# Editing a minibinder against a DPANN CYTH domain protein

The target was a CYTH domain-containing protein from the DPANN group, possibly just one domain of it: MTLELERRYLPLNLPADLTKHPWKEVHDIYVPHENGHPTLRIRKNGSKHEITRKQPRADNPSEMNEETIPITETEFETLKCIPGLSVRKHRFFYPYRGIQLEIDVFLDQLDGLVVVEAEFDSIEQKNAFEIPRFCLCEVTGKEFIAGGKICGKKYSDIATELSKLGYQPQTHARLETKKP

The starting design was this 69-residue minibinder: QKLSLKELIKLLGRIIKEFFKKTYFRFKVEDDFDYLFDKIEEYLNDEKDRKEFKKFRKKYKKELKKLKQ

Predicted structure:
């Protein structure tokens, strides 16, 4: 059980050299939950496949326990047959000022959404990190764009919230992306 | 395309046992997978397959009760 140190941003625009950087496809299928808070996620993570349980911590409900186990490609394809709430994206690994950003370009019905994530090795690094110059605003902790909340949705379902933040859609047509 | 029920049952048995071994919050494993099992039953369109999966659910819940004791 590891504390994740991350900050999330919406971009103003994408770096012109984004597609020159390594990337992988990430395909999440969330198992629907009656309360709207999926606790199971089945993931194609590039060439790896996994299933994750997420549960609020009993001693701190604002924090999540996560447990992940690997599954085979065949097992993923089997589970994919069961209707679920899908999110698919290309995740680019983009170096920026000494850290590697993960720039998620969402696909399918969420085309237009891009989220920039930064992961940190320490709280000091996290707190000192300045918003990237190509980013619009920080959205760390904003629930409406969390994977479990956007799964199965269309861009139009979240467009009002994004527009309130000043976000302009970054459609796939503005990018050439190579498949992994 | 077509779901192999035999492979699905084998897969579910394995991953649930793995989570049960790993987790600090074991009591929630059953609840998490009940939602998945419900979706599987809804998806299965053959009465024979649905009946067989219900047998698996019943057997699996009995096995979990033994592990909790």
């Amino acid at each position: 059980m590891t504390l994740e140190l991350e900050r999330r941003y919406l971009p103003l625009n994408l770096p012109a050299d984004l597609t020159k950087h390594p990337w992988k496809e990430v395909h999440d299928i969330y198992v629907p939950h009656e309360n709207g808070h999926p606790t199971l996620r089945i993931r194609k993570n590039g060439s790896k496949h996994e299933i994750t349980r997420k549960q609020p911590r009993a001693d701190n409900p604002s924090e999540m326990n996560e447990e992940t186990i690997p599954i085979t490609e065949t097992e993923f394809e089997t589970l994919k047959c069961i209707p679920g709430l899908s999110v698919r994206k290309h995740r680019f690994f983009y170096p920026y000022r000494g850290i590697q950003l993960e720039i998620d370009v969402f696909l399918d019905q969420l085309d237009g959404l891009v989220v920039v994530e930064a992961e940190f090795d320490s709280i000091e690094q996290k707190n000192a990190f300045e918003i990237p110059r190509f980013c619009l605003c920080e959205v760390t902790g904003k629930e409406f764009i969390a994977g479990g909340k956007i799964c199965g949705k269309k861009y139009s379902d979240i467009a009002t919230e994004l527009s309130k933040l000043g976000y302009q859609p970054q459609t796939h047509a503005r990018l050439e992306t190579k498949k992994p | 395309q077509k779901l192999s029920l035999k492979e699905l049952i084998k897969l579910l048995g394995r991953i649930i046992k793995e989570f049960f071994k790993k987790t600090y919050f074991r009591f929630k494993v059953e609840d998490d997978f009940d939602y998945l099992f419900d979706k599987i039953e809804e998806y299965l369109n053959d009465e024979k397959d649905r009946k067989e999966f219900k047998k698996f659910r019943k057997k699996y819940k009995k096995e979990l009760k033994k592990l909790k004791q």

The site spanned the target's strands around I51, R53, E67 and I69, a helix bearing E75, T78 and L79, and loops including P32–E34 and I82–P83. The binder met it mainly with two helices and the loop between them.

All structures and binding outcomes here were computational estimates, and none was measured. Each step edited the binder and was compared with the baseline, the best design up to that point.

## Step 1: F19→W/T23→H

Predicted affinity fell with F19→W/T23→H. In helix 1, tryptophan kept the phenylalanine's contacts with target I51, T52, R53, E67 and I69, and also reached L40. In the loop, histidine gave up the threonine's hydrogen bonds to target R53 and E67. Those lost bonds or the larger ring could have been responsible.

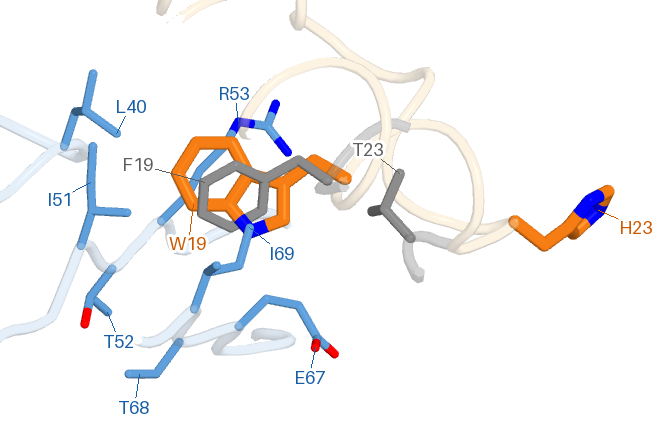
F19→W/T23→H near target I51, R53, E67 and I69, with old side chains gray, new ones orange and target residues blue. Dashes in these pictures mark polar contacts in a single prediction; the text counts only contacts that most of the models share.

## Step 2: R14→K

R14→K was disfavored by the calculation. Both side chains formed a salt bridge from helix 1 to target E75, so the contacts did not explain the difference. Arginine's broader charged group may simply have paired better with the carboxylate.

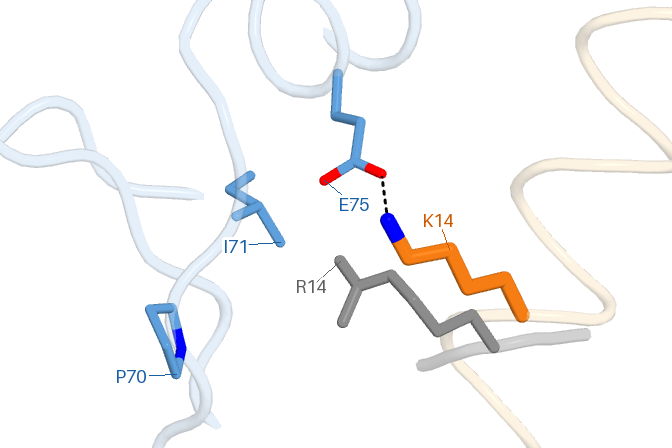
R14→K beside target P70, I71 and E75.

## Step 3: D32→S

D32→S left predicted affinity about level. The helix 2 aspartate had formed a salt bridge with target R53 and hydrogen bonds to T39 and Q55. Serine lost these but hydrogen-bonded to R53, suggesting that a small polar group could stand in for the charge. The baseline kept D32.

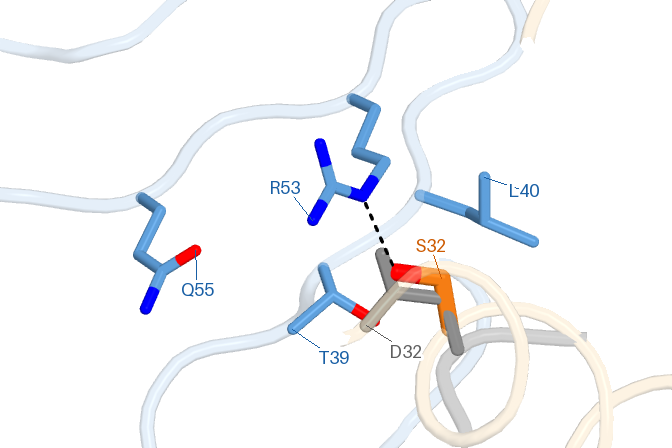
D32→S among target T39, L40, R53 and Q55.

## Step 4: K22→F/Y43→M

K22→F/Y43→M was computed to be roughly neutral. At the end of helix 1, position 22 switched from target I69 to E67. In helix 2, position 43 kept target C81 and exchanged P83 for I82. Contacts came and went elsewhere too, and the pair was not retained.

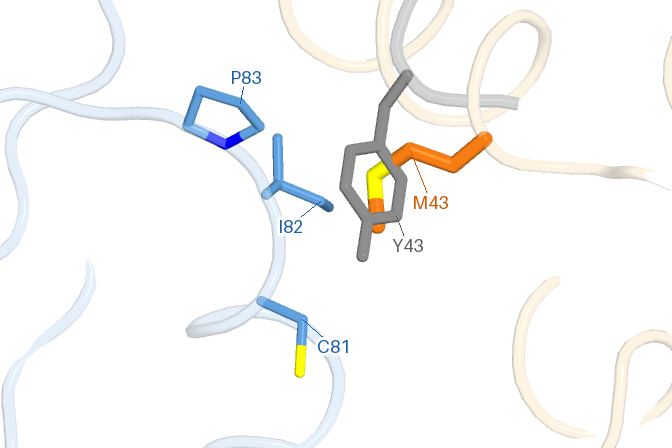
Y43→M beside target C81, I82 and P83.

## Step 5: F19→Q

F19→Q brought a large predicted loss. Phenylalanine had lain across the target's strands, whereas glutamine reached only I69, and binder I15 and K22 both lost touch with that residue. A flexible amide apparently could not cover this surface as a ring did.

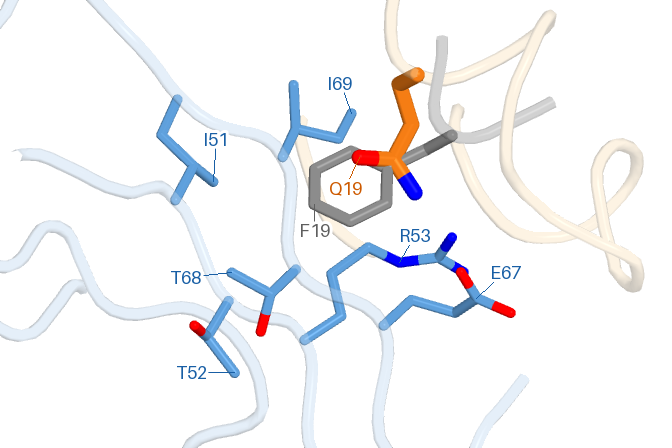
F19→Q over target I51, R53, E67 and I69.

## Step 6: K39→L

Predicted affinity rose with K39→L, which became the baseline. The helix 2 lysine had rested against target P32, while leucine settled against I82 and P83, a nonpolar patch that plausibly suited an uncharged side chain. Binder Y35 also gained a hydrogen bond to target E34.

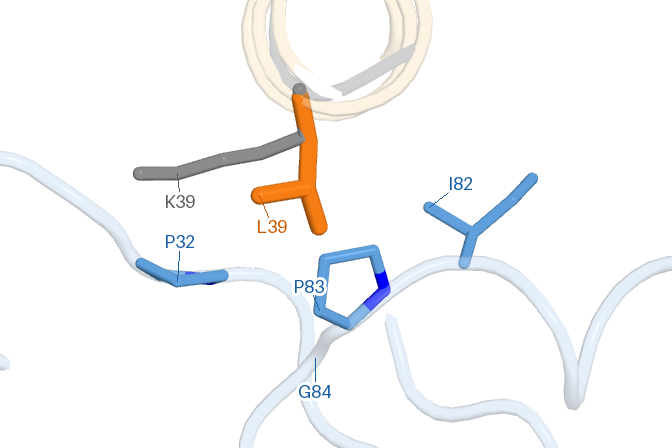
K39→L near target P32, I82 and P83.

## Step 7: L12→A/I40→K

L12→A/I40→K was computed to be strongly unfavorable, and no reliable binding arrangement emerged. L12 in helix 1 had only grazed target L79, and I40 in helix 2 had contacted target I82. Shrinking one hydrophobic residue and charging another may have disturbed the interface or the binder's own core.

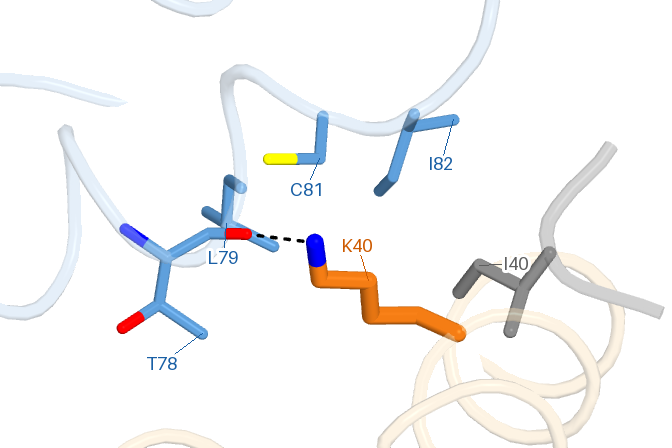
I40→K with target T78, L79, C81 and I82.

## Step 8: L39→V/Y43→V

The L39→V/Y43→V design was inferior by the score. V39 kept target I82 and P83 and added P32, but V43 lost target C81 and held only P83. Shorter reach could have mattered, as could valine's poor helix propensity at two sites in helix 2.

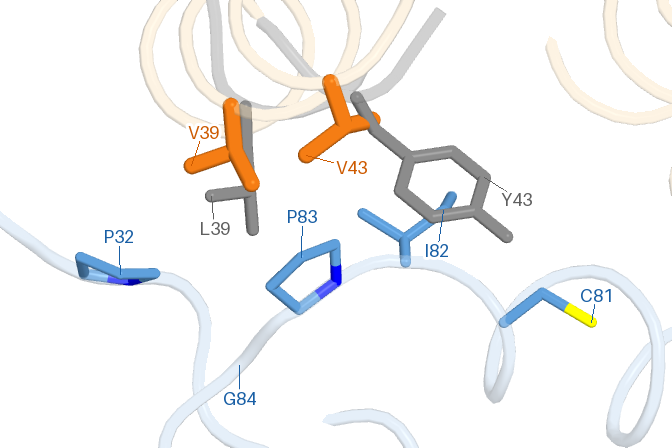
L39→V/Y43→V along target P32, C81, I82 and P83.

## Step 9: L11→F/I15→F

The calculation hardly distinguished L11→F/I15→F from the baseline, which stayed in place. F11 met target E75 and L79 as leucine had, and F15 kept target I51 while trading I71 for I69. This face of helix 1 seemed to accept aromatic rings without profiting from them.

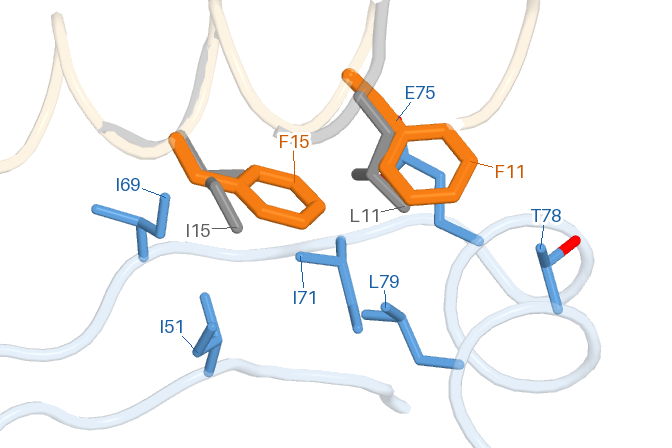
L11→F/I15→F facing target I51, I69, I71, E75 and L79.

## Step 10: L11→W/D32→Y

Predicted affinity fell sharply with L11→W/D32→Y. Tryptophan stayed against target E75 but lost L79. Tyrosine still touched target T39 and R53, without the aspartate's hydrogen bond or salt bridge. Since serine had been tolerated at 32, excess bulk at either position was a likelier cause than lost charge alone.

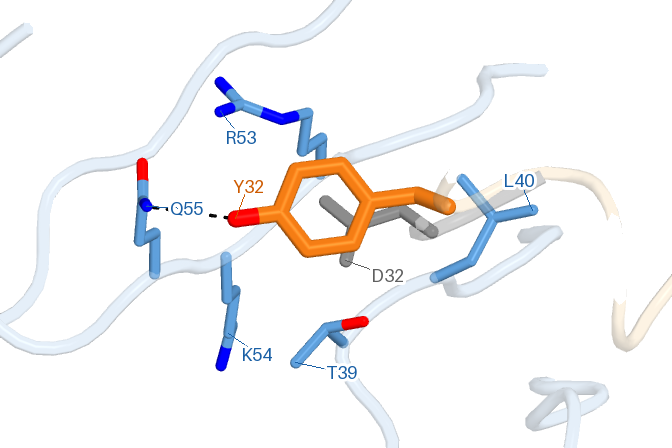
D32→Y near target T39, L40, R53 and Q55.

## Step 11: I15→Q

I15→Q gave a predicted loss. Isoleucine had sat against target I51 and I71, whereas glutamine merely brushed P70, I71 and E75. With phenylalanine tolerated here in step 9, the spot appeared to need nonpolar character more than a particular shape.

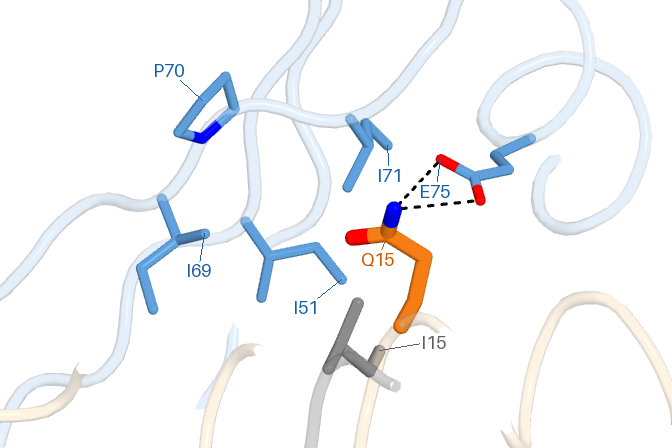
I15→Q near target I51, P70, I71 and E75.

## Step 12: F19→Y/F25→D

F19→Y/F25→D was favored by the calculation, and both edits entered the baseline. Tyrosine kept a ring against target R53, E67 and I69 and added hydrogen bonds to the backbone of I51, R53 and E67. Loop position 25 had little target contact before or after. The new hydroxyl was an appealing explanation, but neither edit was tested alone, and binder L3 also gained contacts with target T74, E75 and T78.

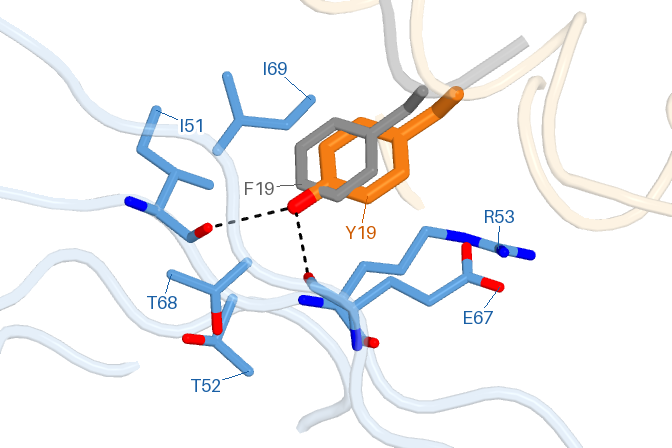
F19→Y over target I51, R53, E67 and I69.

## Step 13: L8→D/Y35→Q

L8→D/Y35→Q was heavily disfavored by the calculation, leaving the binder's placement uncertain. Y35 in helix 2 had lain against target H33 and E34 and hydrogen-bonded to the latter. L8 had only skimmed target T78 and L79, but aspartate there may have destabilized helix 1. Either edit could have caused the drop.

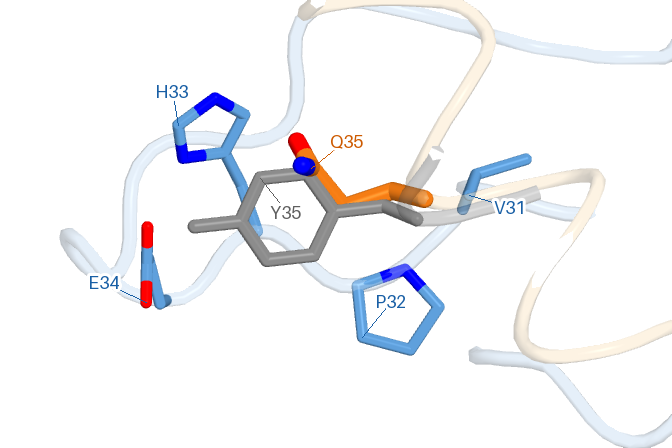
Y35→Q beside target V31, P32, H33 and E34.

## Step 14: V29→A/L36→E

The V29→A/L36→E design was far inferior by the score. In helix 2, alanine lost the valine's contact with target R53. Position 36 left target V31 for P38 and L40 and formed a salt bridge with R53. The binder shifted as a whole, and its L3 came away from target T74, E75 and T78. The new ion pair evidently did not compensate.

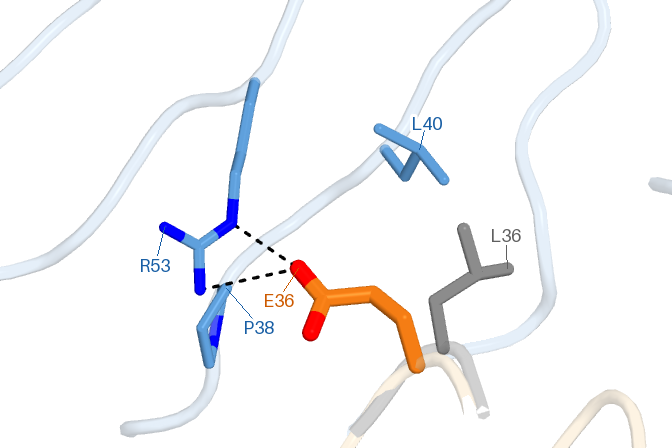
L36→E near target P38, L40 and R53, with the old binder laid onto the new pose.

## Step 15: L3→M/L36→P

A large predicted loss followed L3→M/L36→P. In the N-terminal loop, methionine moved to target C81, abandoning the leucine's contacts with T74, E75 and T78, including a backbone hydrogen bond to T78. Proline still touched target V31, but it lacks a backbone NH and may have distorted helix 2. Binder T23 and Y24 also lost hydrogen bonds to the target.

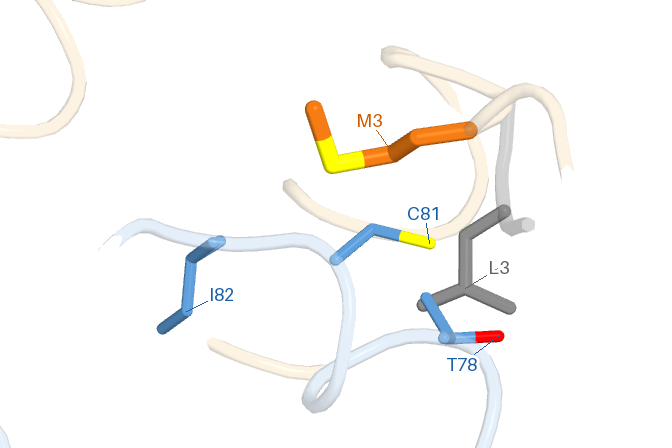
L3→M near target T78, C81 and I82, with the old binder laid onto the new pose.

## Step 16: K28→G/Y43→M

K28→G/Y43→M was computed to be favorable and became the baseline. Position 28, early in helix 2, hardly reached target R53 in either form, and methionine contacted target C81 and I82 just as tyrosine had. Binder L36 gained target L40, while binder L39 lost target P32. These contacts explained little, though removing a positive charge near R53 may have helped. Y43→M had also appeared in the neutral step 4, but with another partner and baseline, so neither edit could be credited.

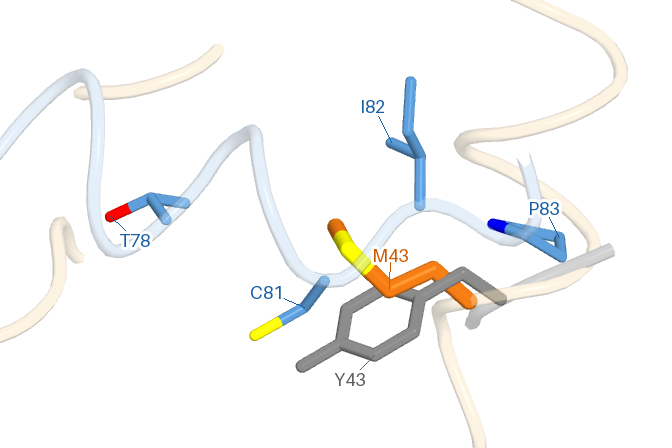
Y43→M beside target T78, C81, I82 and P83.

## The final design

The best design came from step 16 and carried F19→Y/F25→D/K28→G/K39→L/Y43→M. It was far superior to the start by the score, with a confidently modelled interface.

Its sequence was: QKLSLKELIKLLGRIIKEYFKKTYDRFGVEDDFDYLFDLIEEMLNDEKDRKEFKKFRKKYKKELKKLKQ

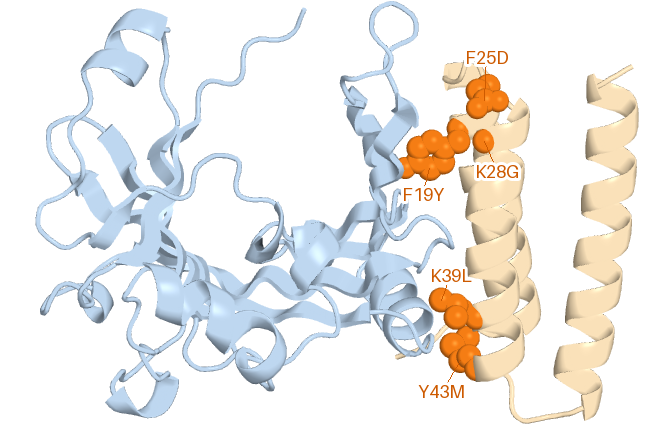
The final complex, with the target pale blue, the binder pale orange and side chains that differ from the start as orange spheres.

## What the predictions favored against this target

On helix 1, the predictions favored an aromatic ring at binder position 19 across the target's strands, with tyrosine adding backbone hydrogen bonds in the best design. They preferred a nonpolar residue at 15 against target I51, and arginine over lysine at 14 opposite target E75. Leucine or phenylalanine served at 11.

On helix 2, they favored leucine over lysine at 39 against target I82 and P83, and accepted methionine or tyrosine at 43 beside target C81. Position 32 accommodated a small polar side chain, aspartate or serine, facing target R53. Binder L3, Y35 and L36 also carried the modelled interface, though each was changed only in a paired edit.

The clearest thing to avoid was glutamine in place of the hydrophobic residues at 15 or 19. Paired edits also argued, less directly, against charges at 8, 36 or 40, tryptophan at 11 with tyrosine at 32, valines at 39 and 43, and proline within helix 2.